# How a nanobody meets an HPr domain: reading the interface one side chain at a time

The target is an HPr domain-containing protein from Spirochaetota. HPr domains are best known as small phosphate carriers in bacterial sugar uptake.

Target sequence: MVKGTARVTNTKGIHARPSAEIALFAKSVKSTIVLNYDGKTSNPINVLQTIVLEMFEGSEIEIVVTGEDEVEVLEKMKMLISKKYDFA

The binder is a nanobody, a single antibody domain that reaches its target mainly through three loops, CDR1, CDR2 and CDR3. Residues are numbered sequentially along each chain as shown.

Starting nanobody: QVQLVESGGGLVQSGDSLRLSCTASGRTSSINSMGWYRQAPGKRRELVADINRDGSTGYADSVKGRFTISRDNTKDTVYLQMNSLKPEDTAVYYCNALSQSEARLYWGKGTQVTVSS

Here is the predicted structure of the unmutated complex.
Amino acid sequence: MVKGTARVTNTKGIHARPSAEIALFAKSVKSTIVLNYDGKTSNPINVLQTIVLEMFEGSEIEIVVTGEDEVEVLEKMKMLISKKYDFA
Amino acid sequence: QVQLVESGGGLVQSGDSLRLSCTASGRTSSINSMGWYRQAPGKRRELVADINRDGSTGYADSVKGRFTISRDNTKDTVYLQMNSLKPEDTAVYYCNALSQSEARLYWGKGTQVTVSS
Repeated sequence: MVKGTARVTNTKGIHARPSAEIALFAKSVKSTIVLNYDGKTSNPINVLQTIVLEMFEGSEIEIVVTGEDEVEVLEKMKMLISKKYDFA
Repeated sequence: QVQLVESGGGLVQSGDSLRLSCTASGRTSSINSMGWYRQAPGKRRELVADINRDGSTGYADSVKGRFTISRDNTKDTVYLQMNSLKPEDTAVYYCNALSQSEARLYWGKGTQVTVSS
């Protein structure tokens, strides 16, 4: 099990489109992933659970990953959460 | 199935630039993202850069400002422009691709980059 944090930089936060990108990646790996923010928890395979976290620009998200590929998965999850999705 | 072939690796000196290429073949229409990882001897494979179909990019902190990822969707090819190379960048560089329809990661066989001081 590994843990890390990532800060949301997307101006509109982690809305439906970023959540769907994160879910696609989460479905492709064998590790289990948990996102924690402000006392709320999400399994990122579930887009609606992720949207309900209400992660806005500047939110600092805890990422917990457990599995054989947990270190690589954590690195990618940090990148996906911190990515800019909205161009303007 | 998707196959990935990397090219552009080699031996260079500190401060030099290299450009890696990775071309996807097979069922490429469902590829959502492509990216680069690297593995140095005795170390874990680490994420370097990622690019989505829409052109959005992400970088590892260790390469920000020096490496640039880009993508030509008409050729199903991703590029990694590596500037200001350091001996610490020495690794096998692996291309990967994420298929949306399969929710599956594909990996290339890697290309060696060696940076001498």

Nothing here was tested at the bench: the structures, and the effect of every substitution, are the output of a structure prediction model.

In the starting model, the nanobody covered a mixed surface. On the target, Leu24 and Phe25 offered a greasy patch, Lys76 and Lys83 brought positive charge, and Glu72 and Glu75 brought negative charge. CDR3 took the greasy side, with the binder's Leu98 against Leu24 and Phe25, Gln100 against Leu24, and Ala103 against Lys27. From CDR2, the binder's Asp50 formed salt bridges with Lys76 and Lys83, Asn52 hydrogen-bonded to Lys83, and Asp54 paired with Arg17. The framework contributed too: Arg45 formed a salt bridge with the target's Glu72, while Leu47 lay against Glu75, Lys76 and Met79 and hydrogen-bonded to Glu75 through its own backbone.

Each variant below was compared with the template, the best design up to that point. A substitution was carried forward only if its variant came out ahead.

## CDR1 and CDR3 beside the target's helices

The first variant combined Thr57Asn, in CDR2, with Ala103Gly, in CDR3. It came out far behind the template in the prediction. Ala103 had rested on the target's Lys27; Gly103 kept only marginal contact with Lys27 and Ser28. Residue 57 stayed peripheral, near Lys83 before and near Lys83 and Lys84 after. The binder's Arg45 also lost its packing against Glu72. Glycine has no side chain to fill the space alanine occupied, which may have contributed, but the pair was not separated.

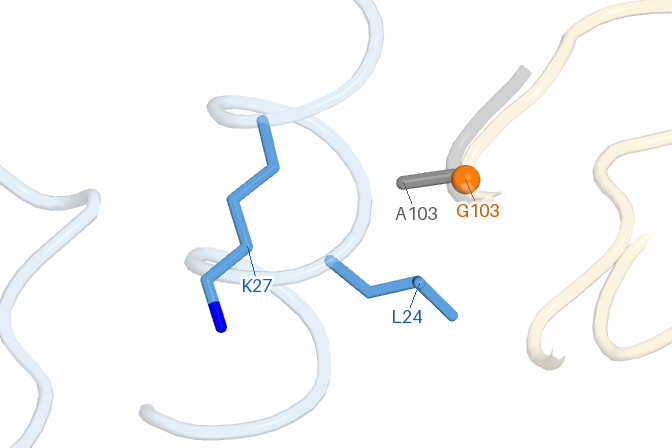
Close-up of Ala103Gly near the target's Leu24 and Lys27, with the old side chain in gray, the new one in orange and the target's residues in blue. Dashes in these pictures mark polar contacts in a single prediction; only those that persist from model to model count as bonds in the text.

The next variant paired Ser33Asp, in CDR1, with Arg104Ile, in CDR3. The prediction put it ahead, and both substitutions entered the template. Ser33 had only grazed the target's Lys76, whereas Asp33 formed a salt bridge with it. Residue 104 remained at the margin near Ser28. Elsewhere, the binder's Tyr37 gained packing on Glu72 and the side chain of Ser56 gained a hydrogen bond to the backbone of Lys84, while Arg45 lost packing on Glu72 and Asn52 lost its hydrogen bond to Lys83. Opposite charges at Asp33 and Lys76 offer a plausible reason for the gain, though the share owed to Ile104 is unknown.

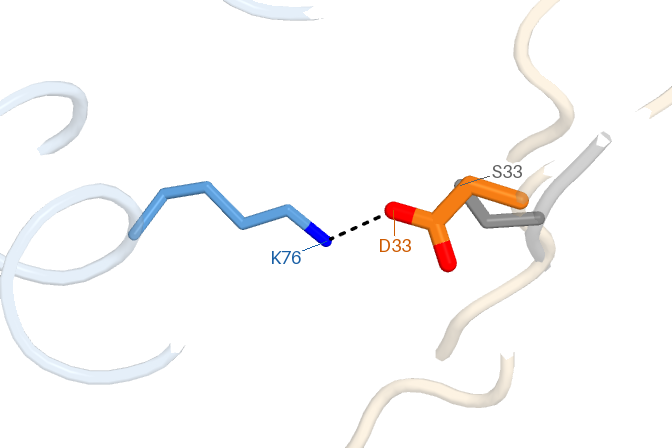
Close-up of Ser33Asp facing the target's Lys76.

Ile104Thr then tested a polar side chain at that CDR3 position. It was predicted to be harmless, level with the template, which kept Ile104. Both isoleucine and threonine made only slight contact with the target's Ser28. A position this peripheral probably has little say in the predicted binding, at least between these two side chains.

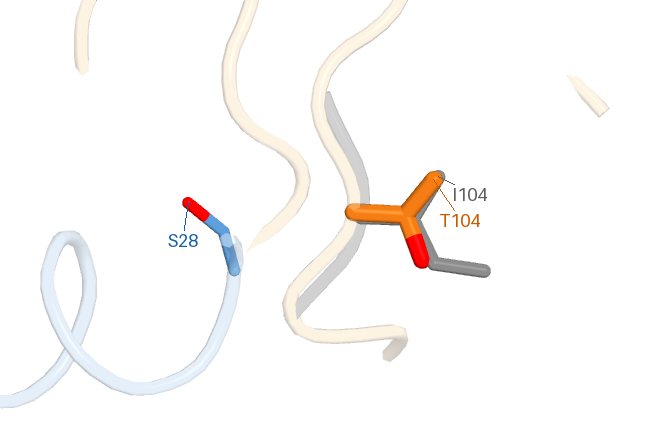
Close-up of Ile104Thr near the target's Ser28.

## CDR2 and the lysines at its edge

Asn52Phe, in CDR2, was tried together with Ala103Val, in CDR3. This variant came out behind, and the template was unchanged. Asn52 had sat lightly beside the target's Glu21, Lys83 and Tyr85; Phe52 packed on Lys76, Leu80 and Lys83. Val103 also touched more than alanine had, reaching Leu24, Lys27 and Ser28. Yet the binder's Asp50 lost its salt bridge with Lys83, and Ser56 lost both its packing on Lys83 and its hydrogen bond to the backbone of Lys84. The added nonpolar contact apparently did not make up for the lost polar contacts, and the blame cannot be divided between the two substitutions.

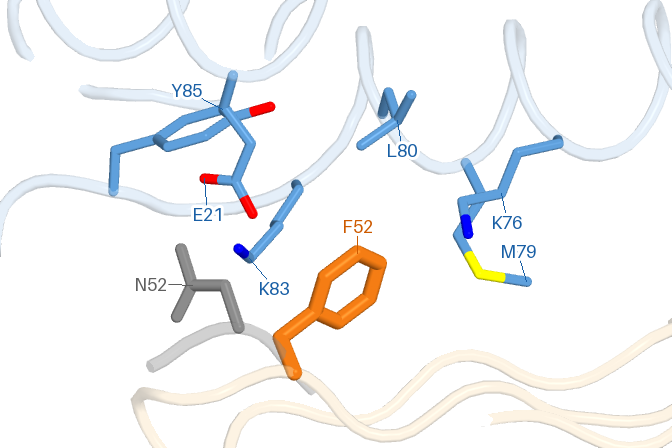
Close-up of Asn52Phe among the target's Glu21, Lys76, Met79, Leu80, Lys83 and Tyr85.

Asp33His, in CDR1, was joined by Ser99Met, in CDR3. Together they were predicted to be very harmful. In the template, Asp33 held its salt bridge with the target's Lys76, while Ser99 made slight contact with Leu24. For the variant, the model gave no arrangement reliable enough to read contacts from. Histidine does not carry the negative charge that had faced Lys76, a likely part of the problem, but the role of Met99 remains open.

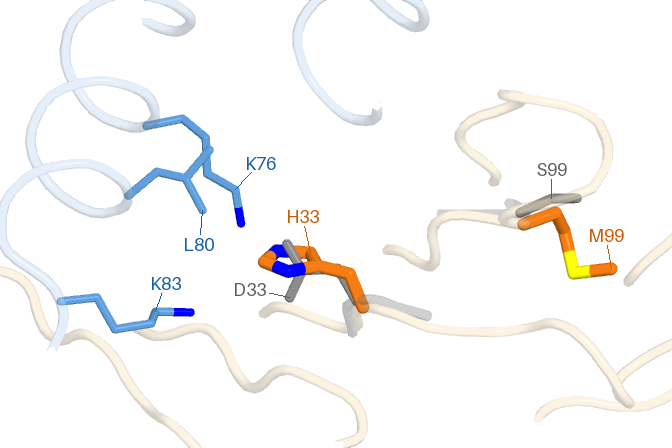
Close-up of Asp33His and Ser99Met, laid onto the template's pose, near the target's Lys76, Leu80 and Lys83.

Ser56Pro changed a single residue in CDR2. It came out ahead, so Pro56 joined the template. Ser56 had packed on the target's Lys83 and used its side chain to hydrogen-bond to the backbone of Lys84. Proline gave up that hydrogen bond, kept the packing on Lys83 and added Tyr85. The binder's Asn52 also regained its hydrogen bond to Lys83. Proline's nonpolar ring probably suits the aromatic face of Tyr85 well enough to offset the lost bond.

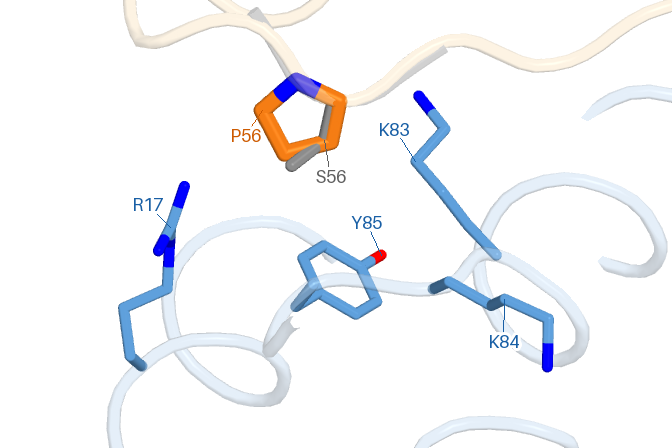
Close-up of Ser56Pro near the target's Arg17, Lys83, Lys84 and Tyr85.

## From the Ser28 contact to Arg17 and Lys76

Tyr59Trp, in CDR2, was combined with Leu105Tyr, in CDR3. The prediction placed the pair far behind. Leu105 had packed on the target's Ser28, and Tyr59 had only brushed Met79. With both replaced, no dependable placement emerged, so the new contacts cannot be described. Both incoming side chains are bulkier than the ones they replaced, and crowding is one possible reason; which of them mattered is unresolved.

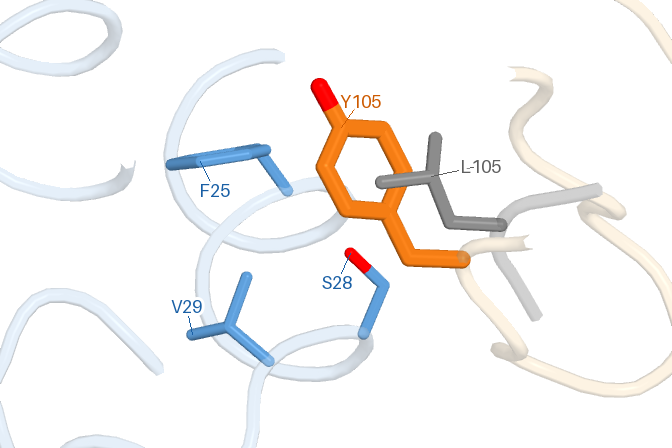
Close-up of Leu105Tyr near the target's Phe25, Ser28 and Val29.

Asp54Trp put a large aromatic side chain in CDR2 where an acidic one had been. It was predicted to be harmless, no better and no worse than the template, which retained Asp54. The aspartate's salt bridge with the target's Arg17 disappeared, and Trp54 made only slight contact with Glu21. The binder's Asn52 lost its hydrogen bond to Lys83 as well. The contacts do not explain why these losses cost nothing; the Arg17 salt bridge may simply contribute little to the predicted strength.

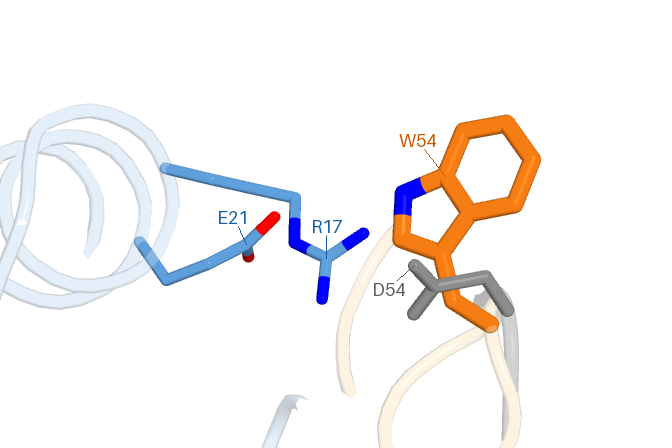
Close-up of Asp54Trp near the target's Arg17 and Glu21.

Asp33Phe changed the CDR1 position on its own. It was predicted to be very harmful. Asp33 had formed a salt bridge with the target's Lys76, while also lying near Glu21, a residue of the same charge. Phenylalanine could avoid that repulsion but could not replace the salt bridge, and the model found no convincing pose for the variant. A bulky, nonpolar side chain probably suits this charged spot poorly.

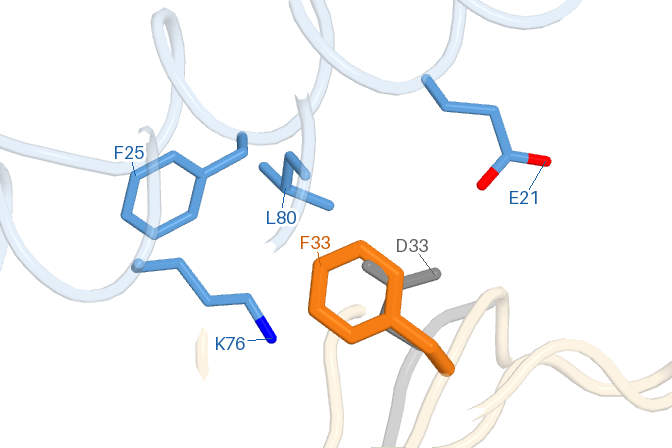
Close-up of Asp33Phe near the target's Glu21, Phe25, Lys76 and Leu80.

## The far side of CDR2, near Met79 and Lys83

Asp54Asn and Gly58Ser, both in CDR2, were made together. The variant came out behind. Asn54 lost the salt bridge with the target's Arg17 and kept only faint contact there. Ser58 packed on Met79, where Gly58 had just skimmed Met79 and Lys83. Around them, the binder's Tyr37 lost packing on Glu72, Asp50 lost packing on Met79, and Asn52 lost its hydrogen bond to Lys83; Arg45 regained packing on Glu72. Since Asp54Trp had removed the same salt bridge without penalty, the added side chain at 58 may have disturbed its neighbors, but this pair alone cannot prove it.

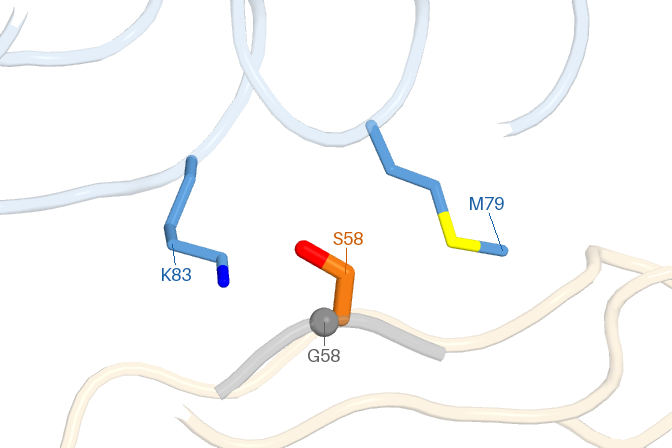
Close-up of Gly58Ser near the target's Met79 and Lys83.

Thr57Gln was paired with the neighboring Gly58Lys. In the prediction, this variant fell far behind. Both original residues had made only light contact, Thr57 with the target's Lys83 and Gly58 with Met79 and Lys83. The variant had no pose clear enough to show what replaced those contacts. Lysine is a long side chain where glycine had none, so lack of room is a reasonable inference, with the effect of Gln57 left unseparated.

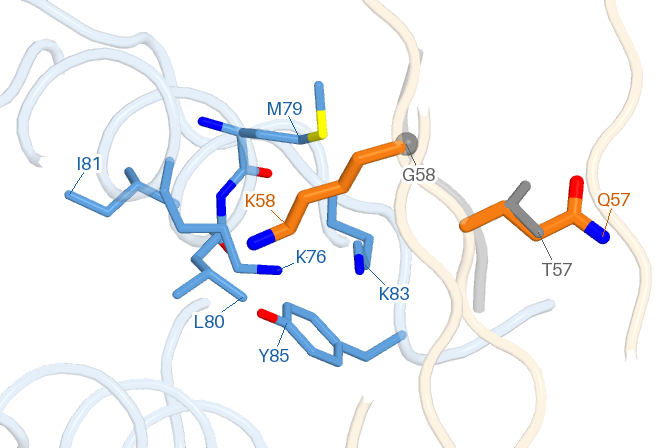
Close-up of Gly58Lys and Thr57Gln, laid onto the template's pose, near the target's Lys76, Met79, Leu80, Ile81, Lys83 and Tyr85.

Thr57Val altered position 57 alone. It was predicted to be harmless, and the template kept Thr57. Valine made the same light contact with the target's Lys83 as threonine had. The binder's Asp33 no longer sat close to the like-charged Glu21, but this brought no visible benefit. Threonine and valine are similar in size, which fits the small effect at this peripheral position.

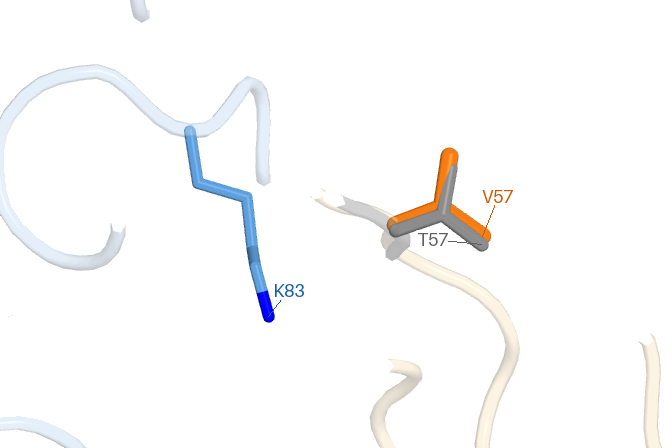
Close-up of Thr57Val near the target's Lys83.

Asn32Ser, in CDR1, came together with Asp50Gln, in CDR2. The pair was predicted to be very harmful. In the template, Asn32 hydrogen-bonded to the target's Glu21 and packed on Leu24, while Asp50 formed salt bridges with Lys76 and Lys83 and packed on Met79. No trustworthy pose came back for the variant. Glutamine is polar but uncharged, so it cannot replace Asp50's salt bridges; how much the shorter Ser32 added is unknown.

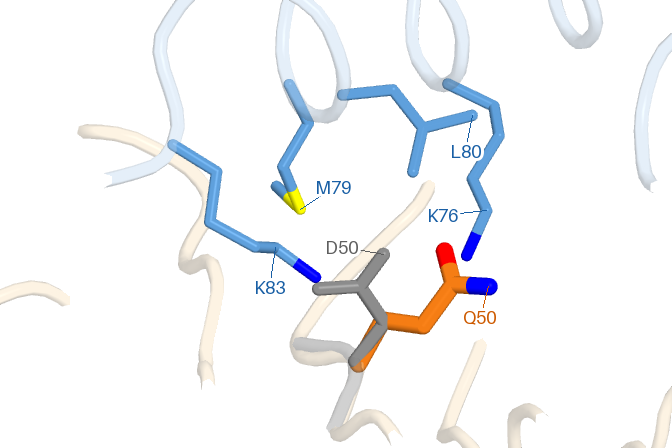
Close-up of Asp50Gln, laid onto the template's pose, near the target's Lys76, Met79, Leu80 and Lys83.

Gly58Asp tested a negative charge at position 58, with nothing else changed. It came out far behind in the prediction. Glycine had lightly touched the target's Met79 and Lys83. An acidic side chain might seem a good match for Lys83, yet the model could not place the variant with confidence. Space, or glycine's flexibility, probably matters more here than charge.

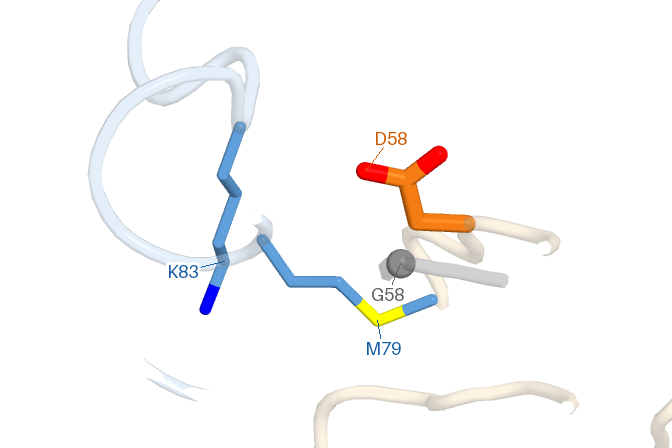
Close-up of Gly58Asp near the target's Met79 and Lys83.

Tyr59Asp replaced an aromatic CDR2 side chain with a small acidic one. The prediction showed no meaningful change, and Tyr59 stayed in the template. Both residues only grazed the target's Met79. With so little contact to lose, even a sharp change of chemistry was apparently tolerated.

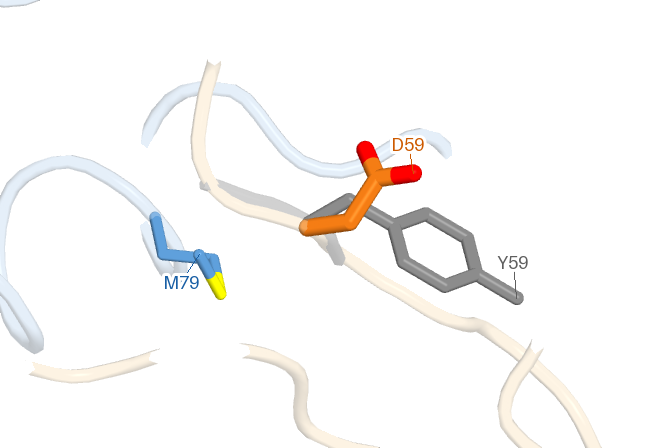
Close-up of Tyr59Asp near the target's Met79.

Gly58Val, in CDR2, was tested alongside Ala103Ser, in CDR3. Their combination was predicted to be very harmful. Gly58 had made light contact with the target's Met79 and Lys83, and Ala103 had packed on Lys27. The model offered no reliable view of either replacement. Valine's added bulk at 58 is a plausible cause, consistent with Gly58Asp on its own, but Ser103 cannot be cleared.

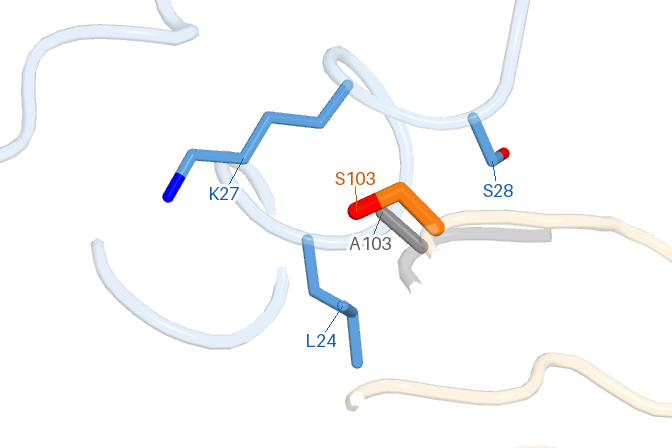
Close-up of Ala103Ser, laid onto the template's pose, near the target's Leu24, Lys27 and Ser28.

## The center of CDR2, between Glu21 and Lys83

Asp50Tyr and Tyr59Trp were introduced together in CDR2. The variant came out far behind. Here a pose could be read, but the nanobody had shifted on the target. Tyr50 packed on Lys76 and Leu80 in place of Asp50's salt bridges with Lys76 and Lys83, while Trp59 still only skimmed Met79. The binder's Asn32 lost its hydrogen bond to Glu21, Asn52 lost its hydrogen bond to Lys83, and Pro56 lost its packing on Lys83. Losing the negative charge between two lysines is a likely contributor, though the two substitutions were not tested apart.

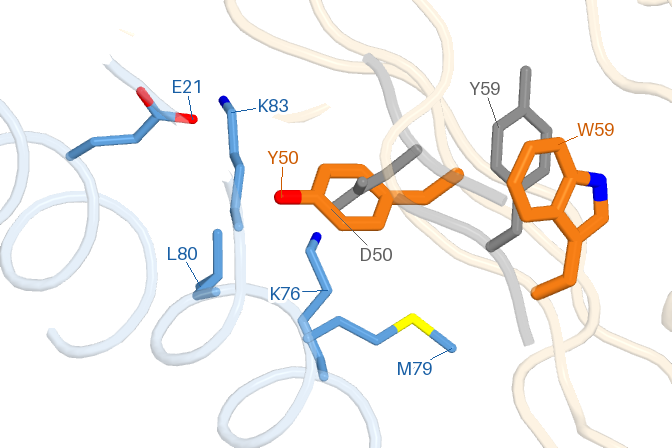
Close-up of Asp50Tyr and Tyr59Trp near the target's Glu21, Lys76, Met79, Leu80 and Lys83.

Asn52Ser was paired with Tyr59His, also in CDR2. This variant came out ahead, and both substitutions were carried forward. Ser52 kept the hydrogen bonds to the target's Glu21 and Lys83 that Asn52 had made, and His59 stayed in light contact with Met79. The binder's Asn32 lost its hydrogen bond to Glu21. These contacts do not explain the gain, nor do they show which substitution earned it. They show only that the smaller polar serine could preserve both hydrogen bonds.

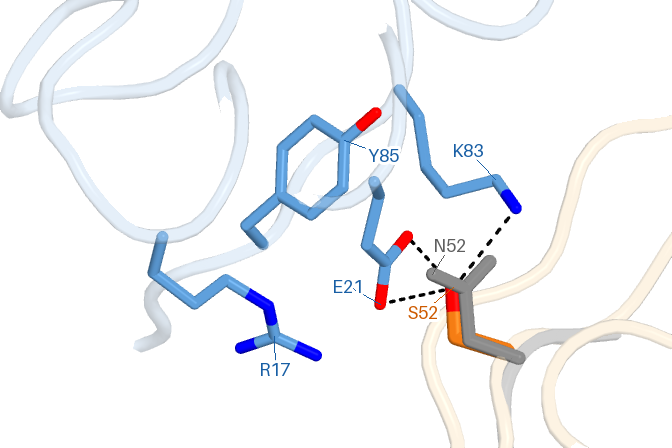
Close-up of Asn52Ser near the target's Arg17, Glu21, Lys83 and Tyr85.

Ser52Glu, in CDR2, was joined by Leu98Phe, in CDR3. The prediction judged the pair very harmful, leaving the template as it stood. Ser52 had hydrogen-bonded to the target's Glu21 and Lys83, and Leu98 had packed on Leu24 and Phe25. No pose was sound enough to show the new contacts. Glutamate would bring a negative charge toward Glu21, a possible source of repulsion, but the larger Phe98 may also have contributed.

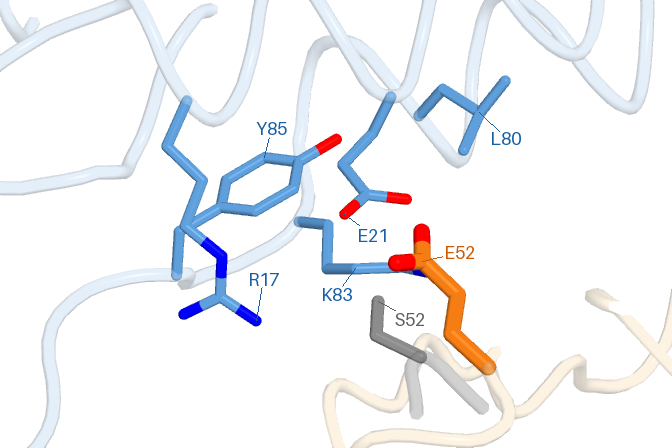
Close-up of Ser52Glu near the target's Arg17, Glu21, Leu80, Lys83 and Tyr85.

## What this target wants from a binder

The best design overall was the template carrying Ser33Asp, Asn52Ser, Ser56Pro, Tyr59His and Arg104Ile. It was predicted to be far better than the starting nanobody, with a confident interface.

Final nanobody: QVQLVESGGGLVQSGDSLRLSCTASGRTSSINDMGWYRQAPGKRRELVADISRDGPTGHADSVKGRFTISRDNTKDTVYLQMNSLKPEDTAVYYCNALSQSEAILYWGKGTQVTVSS

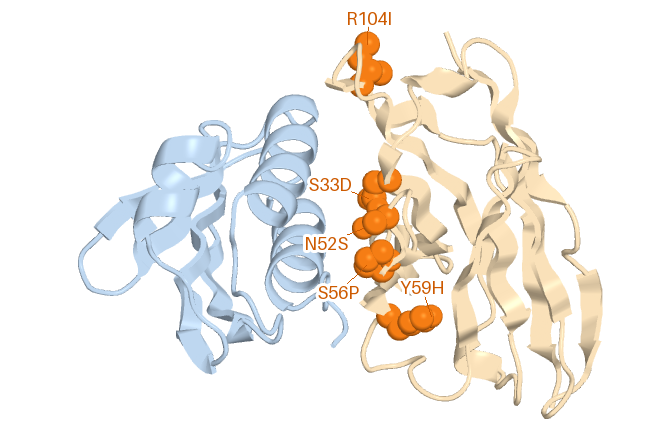
The whole final complex, with the target in pale blue, the binder in pale orange and the side chains that differ from the start as orange spheres.

The predictions favor negative charge facing the target's lysines. The binder's Asp33 pairs with Lys76, and Asp50 with both Lys76 and Lys83. Replacing Asp33 with phenylalanine alone was very harmful, and the histidine pair points the same way. Both variants that removed Asp50's charge also fell far behind, though each carried a second change. The Asp54 salt bridge with Arg17 looks less essential, since tryptophan there was harmless.

At position 52, a small polar side chain that can hydrogen-bond to Glu21 and Lys83 is favored; phenylalanine and glutamate appeared only in losing pairs. Position 56 favors proline, which packs on Lys83 and Tyr85. Position 58 is best left as glycine: aspartate alone was very harmful, and serine, lysine and valine all appeared in variants that came out behind.

On the greasy side, the model keeps Leu98 against Leu24 and Phe25, Ala103 against Lys27, and Leu105 against Ser28. Every variant that altered one of these came out behind, but always with a partner, so keeping them is cautious advice rather than a proven rule. The framework contacts, with Arg44 and Arg45 facing Glu75 and Glu72 and Leu47 resting on Met79, were never substituted, so their importance is inferred from the model alone.

The edges allow more freedom. Valine at 57, aspartate at 59 and threonine at 104 were each harmless, although bulkier choices at 57 and 59 appeared in losing pairs. For this target, the predictions favor well-placed charge and compact side chains over simply adding bulk.